Student: What surface does the binder cover on this PIN domain-containing protein from Thermodesulfobacteriales?

The target sequence is MKSLVVVDTNVIIRYLIGDHPEHFEKARTFWEQVKLGKVQAFIPESVLAETVYVLLKVYGVPKEKAVEKLSQLLDYKGLEGELAVYREALVLFGARKVDIVDAIVLAWGNVKGYRPFSFDRDVARN

The starting 65-residue minibinder is QSDEREIRALERYLQKLLNDDPDDEDNRKEAKKVLKKAKKLYKENGGKDDEEYKNYIKRIEKILQ

The predicted pose of the binder on its target:
Amino acid sequence: MKSLVVVDTNVIIRYLIGDHPEHFEKARTFWEQVKLGKVQAFIPESVLAETVYVLLKVYGVPKEKAVEKLSQLLDYKGLEGELAVYREALVLFGARKVDIVDAIVLAWGNVKGYRPFSFDRDVARN
Amino acid sequence: QSDEREIRALERYLQKLLNDDPDDEDNRKEAKKVLKKAKKLYKENGGKDDEEYKNYIKRIEKILQ
């Protein structure tokens, strides 16, 4: 089996923002390989959440644009993992006034049929 | 809660930038931007500007100078 690359936040940010020309070219080359399915990659849930926070709070990317860009990335052929959960989390995050971590909790419930248990009103109510 | 998560995420990302190539000018520029945003977010959400925090920020700013 081909080796799986575990992606860190800066690899995603360098690609989507492009503030570092040398790192952008390396990230672009990597992500193009993932897009074509030539490289298999995994984005940990914590990295997905961190990427959302950085896009919004550091780079001022509008919420809707961040959801769009990350959803497109999740369609790359070489991405592995619980992608249905991630896609649902981004849908919930974009459609509701919830934090991305809470959206992930809700997404596990929606996709897997798990029952969320939370003291957070935004999670418990939906 | 979510404010705390956001602050910690920016601080973690900043740490990665500091651990990356510290002599790279583009990397230093990005790290300075992240630090500025992290400090702003910390203050806006009631963060204590105590000596521990001030020393932490001073240390990072020294690295980035």

Tutor: It covers a mostly helical patch. The target's Tyr53, Val54, Val58 and Tyr59 offer nonpolar surface, bordered by Arg14, Glu50, Lys57, the acidic pair Asp99 and Asp102, and a loop bearing Asp19 and His20. All structures and effects here are computed, with nothing measured in a lab. Each variant is compared with the template, the best binder so far.

Student: What happens with p.Asp26Gln and p.Glu30Ile, in the binder's second helix?

Tutor: They give a large predicted gain, and this variant becomes the template. Glu30 has a salt bridge to target Arg14 and a hydrogen bond to Tyr59; Ile30 instead lies against target Asp19 and His20. Position 26 keeps touching His20. Removing acids near Asp19 may ease repulsion, though neither substitution can be credited alone.

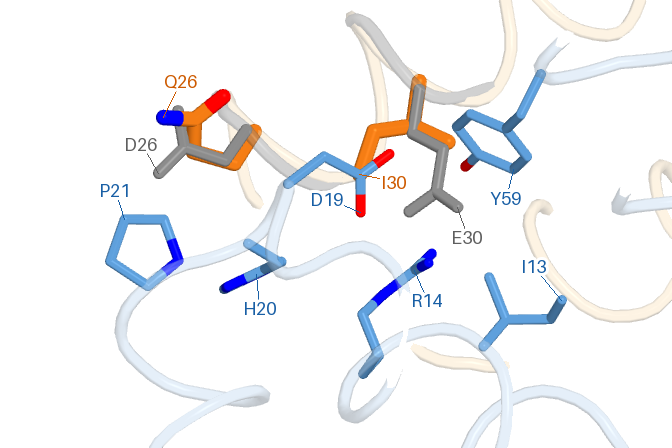
Binder p.Glu30Ile and p.Asp26Gln, old side chains gray and new ones orange, with target residues including Arg14, Asp19, His20 and Tyr59 in blue. Each close-up shows one of several predicted models, with close polar atoms joined by dashes; the discussion ignores those that don't recur across predictions.

Student: And p.Ile30Val with p.Lys37Ala?

Tutor: The pair is predicted to diminish binding, so the template stays. Val30 only grazes the target loop that Ile30 rests on, while Ala37 keeps lysine's contact with target Val58. Valine may be too short, but losing the lysine could also matter.

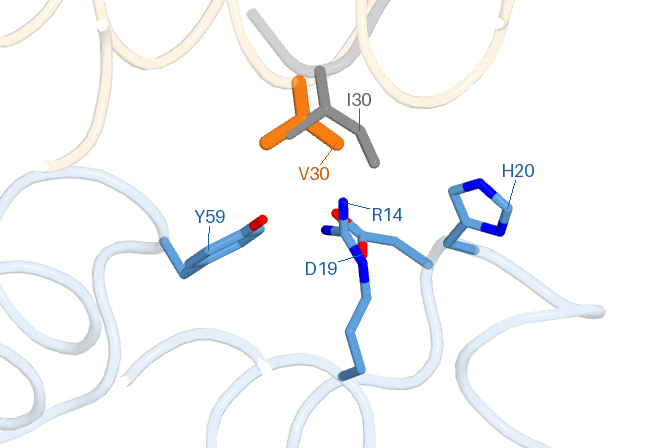
Binder p.Ile30Val with target Arg14, Asp19, His20 and Tyr59.

Student: What about p.Glu6Phe, p.Leu10Ala and p.Arg12His, in the first helix?

Tutor: The modelled interaction gets weaker. Phe6 still touches target Tyr53 and Lys57 but cannot form glutamate's salt bridge. Leu10 reaches target Tyr53, Lys57 and Val58, whereas Ala10 merely brushes Val58. His12 replaces a salt bridge to target Glu50 with a hydrogen bond. Both lost packing and lost charge pairing may contribute.

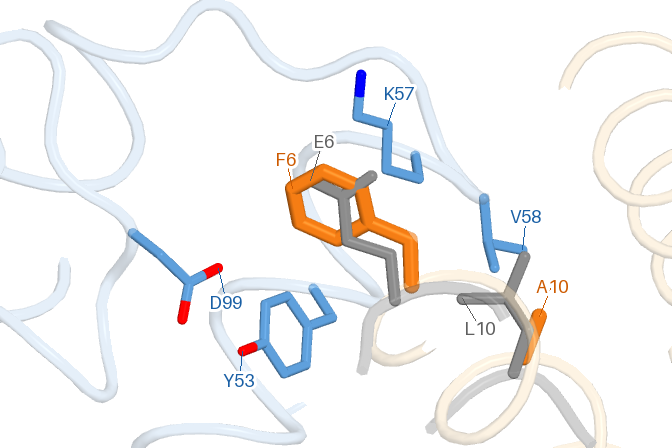
Binder p.Glu6Phe and p.Leu10Ala with target Tyr53, Lys57, Val58 and Asp99.

Student: How do p.Glu6Gln and p.Leu41Lys fare?

Tutor: They are computed to be strongly unfavorable. Gln6 hydrogen-bonds to target Lys57 in place of the salt bridge, and the second-helix leucine touching Lys57 becomes a nearby positive charge. That target lysine probably suffers from losing an opposite charge while gaining a like one.

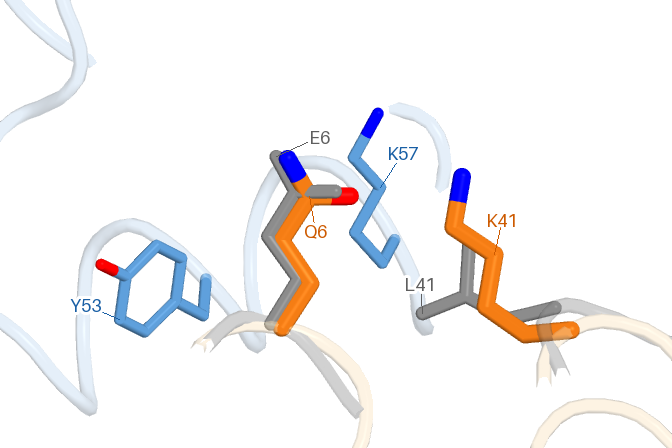
Binder p.Glu6Gln and p.Leu41Lys with target Tyr53 and Lys57.

Student: What do p.Ala9Met and p.Lys37Phe do?

Tutor: They bring a large predicted loss. Met9, in the first helix, adds target Glu50 to alanine's contact with Tyr53, and position 37 shifts from target Val58 to Lys57. Meanwhile, binder Arg5 loses Tyr53, Leu10 loses Val58, and Arg12 loses its salt bridge to Glu50. The added bulk may displace these neighbors.

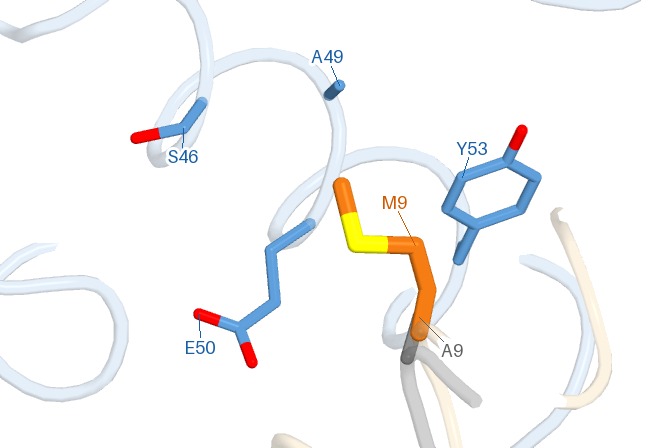
Binder p.Ala9Met with target Ser46, Ala49, Glu50 and Tyr53.

Student: And p.Gln26Asn with p.Lys37Trp?

Tutor: This variant is predicted to bind much more weakly. The shorter Asn26 scarcely reaches target His20, and Trp37 leaves target Val58 for Lys57, hydrogen-bonding to its backbone. Binder Tyr13 and Asp20 lose their hydrogen bonds to target Arg14 and Asn10. Either shorter reach or extra bulk could be responsible.

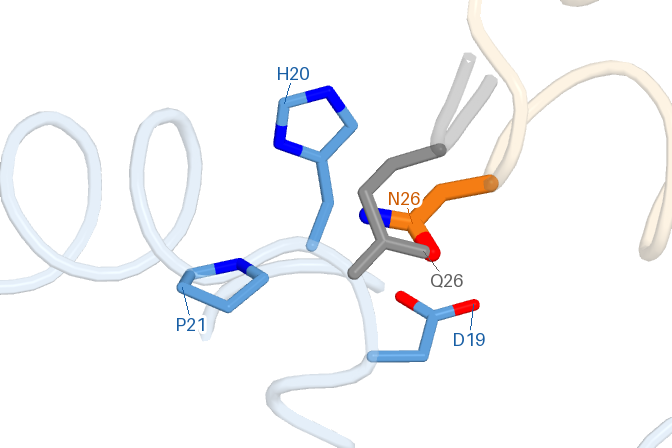
Binder p.Gln26Asn with target Asp19, His20 and Pro21.

Student: What about p.Lys33Met?

Tutor: It is predicted to boost binding and is carried into the template. Lys33, in the second helix, only skims target Val58 and Tyr59; methionine settles against both, and binder Tyr13 gains contact with Val58. A flexible, uncharged side chain seems to suit this nonpolar patch.

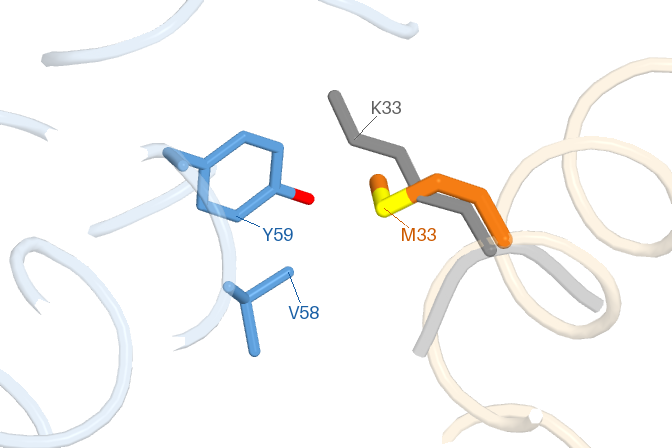
Binder p.Lys33Met with target Val58 and Tyr59.

Student: How about p.Arg5Tyr and p.Glu6Arg?

Tutor: The predicted loss is large, and the variant cannot be placed reliably on the target. In the template, Arg5 forms salt bridges to target Asp99 and Asp102 and lies against Tyr53 and Val101, while Glu6 pairs with target Lys57. Neither replacement can preserve those salt bridges, a likely cause.

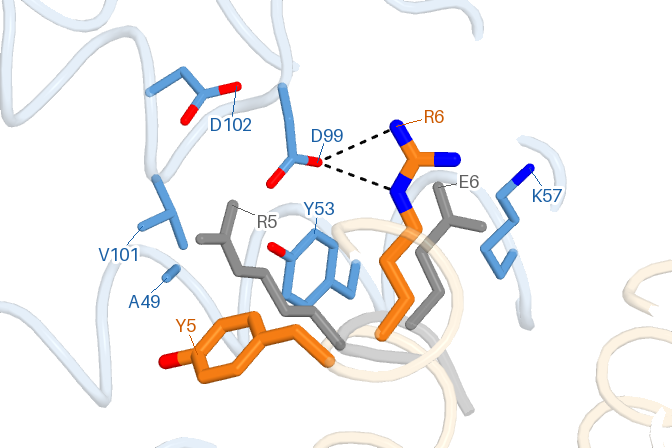
Binder p.Glu6Arg and p.Arg5Tyr with target Tyr53, Lys57, Asp99, Val101 and Asp102.

Student: What follows from p.Ala9Lys, p.Lys16Leu and p.Ile30Gln?

Tutor: The modelled interaction gets far weaker, leaving the new contacts uncertain. The variant puts a long charged chain where Ala9 meets target Glu50 and Tyr53, removes Lys16's salt bridge to target Asp8, and makes position 30 polar. Crowding at position 9 is one possible explanation.

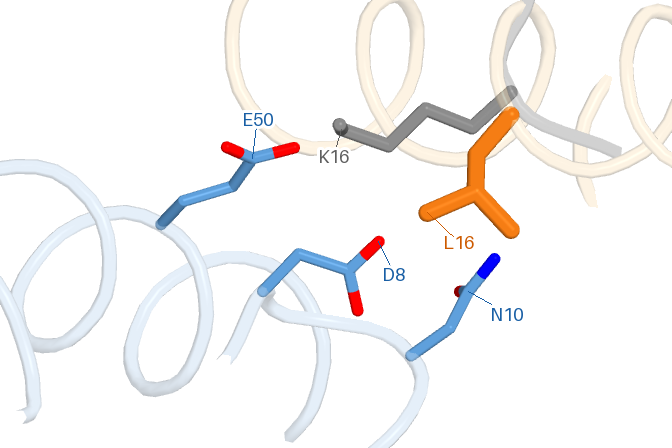
Binder p.Lys16Leu, laid onto the template's pose, with target Asp8, Asn10 and Glu50.

Student: And p.Ser2Lys, p.Lys16Asn and p.Leu17Ile, all in the first helix?

Tutor: Together they are computed to be favorable, making a new template. Lys2 touches target Asp99 as serine does, perhaps adding electrostatic attraction. Asn16 gives up the salt bridge to target Asp8, and Ile17, like leucine, hardly meets the target. The contacts do not clearly explain the gain, but the Asp8 bridge appears dispensable.

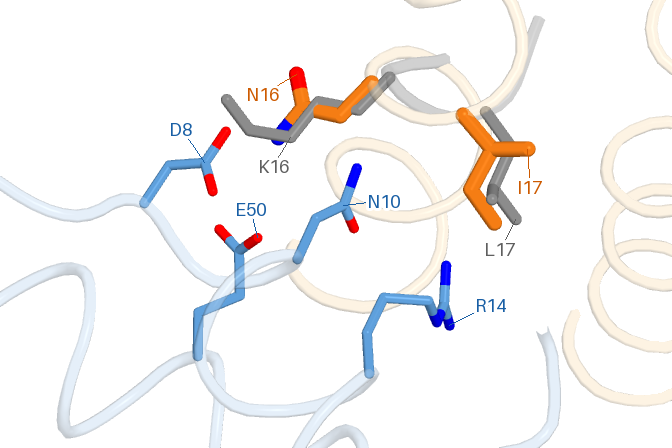
Binder p.Lys16Asn and p.Leu17Ile with target Asp8, Asn10, Arg14 and Glu50.

Student: What of p.Arg5Asn, p.Glu6Leu and p.Gln26Ile?

Tutor: They are predicted to diminish binding sharply, and no dependable arrangement emerges. The charges behind the salt bridges at positions 5 and 6 are gone, as is Gln26, which hydrogen-bonds to the backbone of target Asp19. Losing these polar links plausibly explains the result.

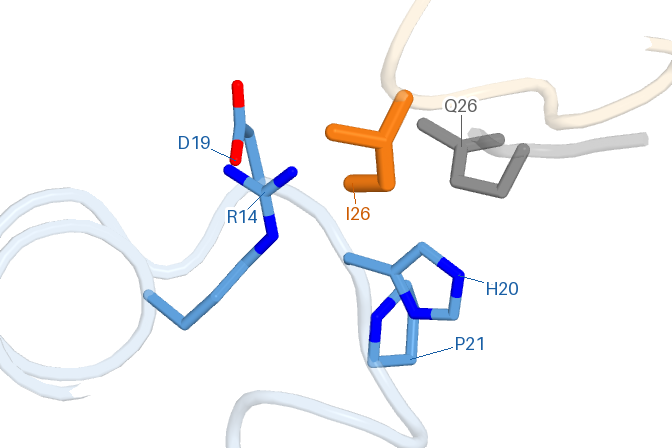
Binder p.Gln26Ile with target Arg14, Asp19, His20 and Pro21.

Student: How do p.Asp20Glu and p.Val34Thr compare?

Tutor: Predicted binding is about the same, so the template stays. Position 20, in the first helix, remains at the fringe near target His23. Thr34 has less contact with target Val58 than valine does, and binder Ile30, Met33 and Leu41 also lose some packing. The contacts do not explain why this costs so little.

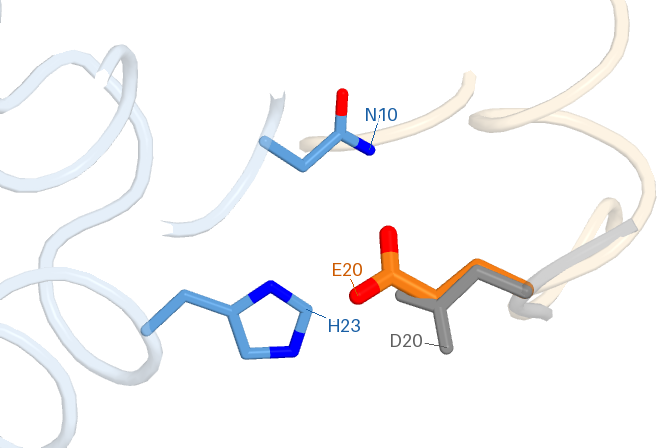
Binder p.Asp20Glu with target Asn10 and His23.

Student: And p.Asp20Glu alone?

Tutor: It is computed to be neutral. Aspartate only brushes target His23, while the longer glutamate hydrogen-bonds to target Asn10. Such a bond may do little more than replace one to water.

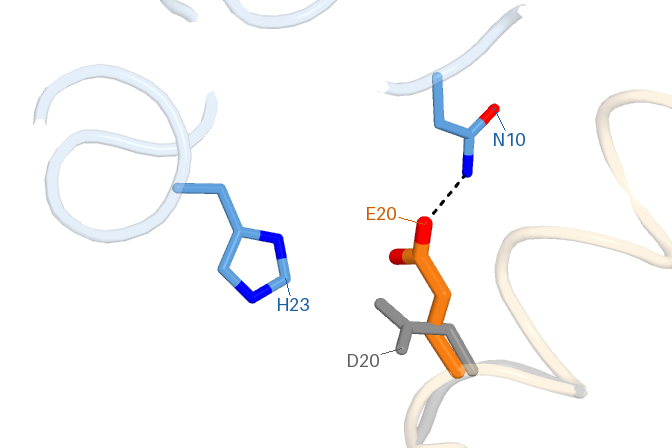
Binder p.Asp20Glu beside target Asn10 and His23.

Student: What happens with p.Ala9Ser, p.Leu10Val and p.Tyr13Phe?

Tutor: There is a large predicted loss, with no trustworthy placement. The template's Tyr13 nestles among target Ile13, Val54, Val58 and Tyr59 and hydrogen-bonds to Arg14 and Tyr59. Phenylalanine lacks its hydroxyl, which may matter, although a polar Ser9 or a shorter Val10 could also contribute.

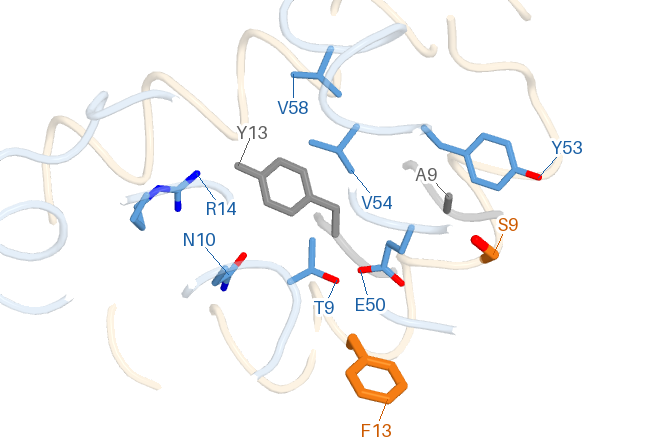
Binder p.Tyr13Phe and p.Ala9Ser, laid onto the template's pose, with target Arg14, Glu50, Tyr53, Val54 and Val58.

Student: And with p.Ala9Val, p.Tyr13Lys and p.Lys37Met?

Tutor: That variant is predicted to bind far more weakly, and its contacts cannot be assigned. Lys13 puts a charge in place of a well-packed ring, and Val9 adds branching near target Tyr53. Both seem likelier causes than replacing Lys37, which only skims target Lys57 and Val58, but none is isolated.

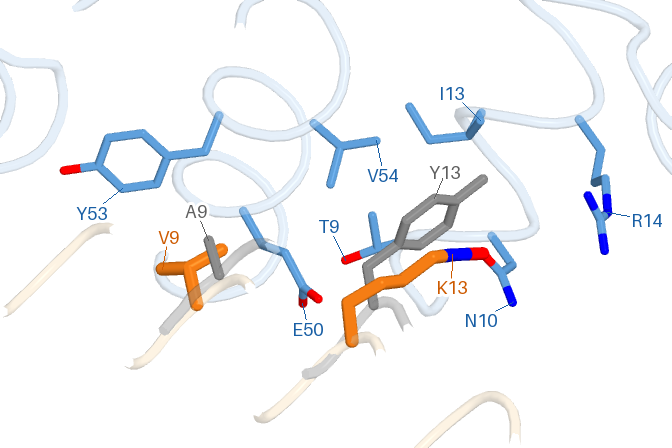
Binder p.Tyr13Lys and p.Ala9Val with target Ile13, Arg14, Glu50, Tyr53 and Val54.

Student: What do p.Glu6Arg, p.Ile30Thr and p.Lys37Asn give?

Tutor: The combination is computed to be very unfavorable. Arg6 gains a salt bridge to target Asp99 but faces Lys57 with a like charge. Thr30 trades loop packing for a hydrogen bond to target Asp19, and Asn37 rests against target Lys57 and Val58. Binder Tyr13 loses its bonds to Arg14 and Tyr59, bonding to target Asn10 instead. The new contacts apparently fail to compensate.

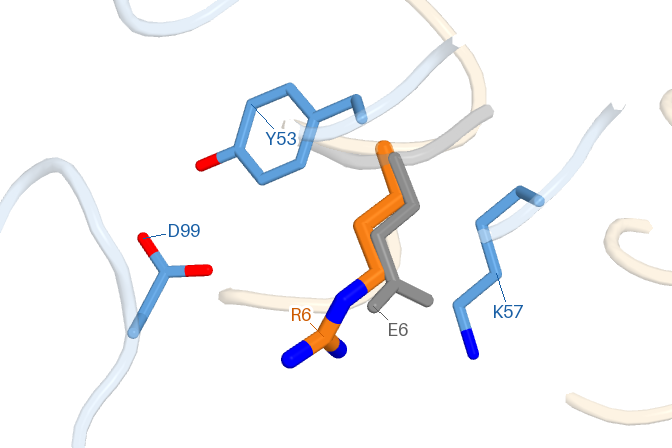
Binder p.Glu6Arg with target Tyr53, Lys57 and Asp99.

Student: How about p.Ile7Leu with p.Asp20Glu?

Tutor: The modelled interaction is essentially unchanged. Neither side chain at position 7, in the first helix, has a lasting target contact, and Glu20 again hydrogen-bonds to target Asn10 without evident benefit.

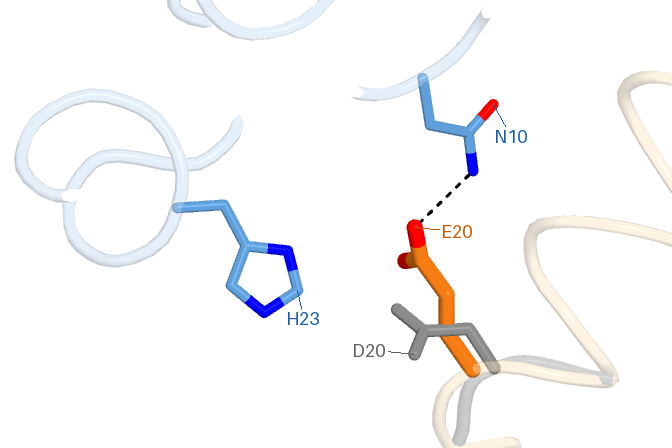
Binder p.Asp20Glu near target Asn10 and His23.

Student: Which design is best overall?

Tutor: The template carrying p.Ser2Lys, p.Lys16Asn, p.Leu17Ile, p.Asp26Gln, p.Glu30Ile and p.Lys33Met. It is predicted to bind far more tightly than the start, with a confidently modelled interface.

Its sequence is QKDEREIRALERYLQNILNDDPDDEQNRKIAKMVLKKAKKLYKENGGKDDEEYKNYIKRIEKILQ

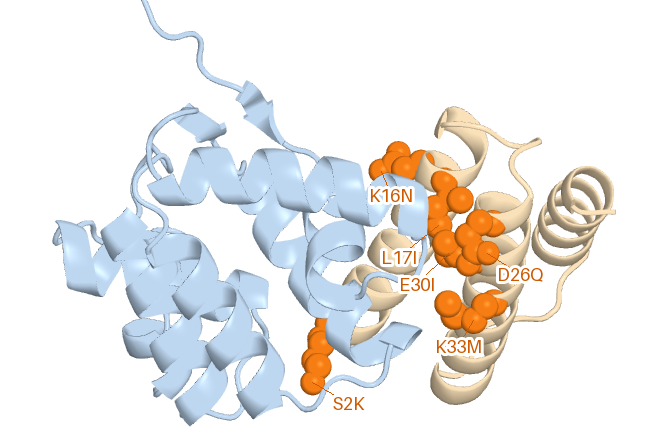
The final complex, target pale blue and binder pale orange, with side chains that differ from the start as orange spheres.

Student: What does this target want from a binder?

Tutor: On the first helix, the predictions favor Arg5 for target Asp99 and Asp102, Glu6 for target Lys57, a small Ala9 against target Tyr53, Leu10 against target Val58, and Tyr13 for both packing and hydrogen bonds. On the second, they favor Gln26 and Ile30 along the target's Asp19–His20 loop, and nonpolar Met33 on target Val58 and Tyr59. Only Met33's benefit is isolated; the rest is inferred from combined substitutions.

Binder positions 7, 20 and 34 tolerate the modest changes tried. The predictions argue against positive charge beside target Lys57, bulk at binder position 9, aromatic rings at 37, and shorter side chains at 10, 26 or 30.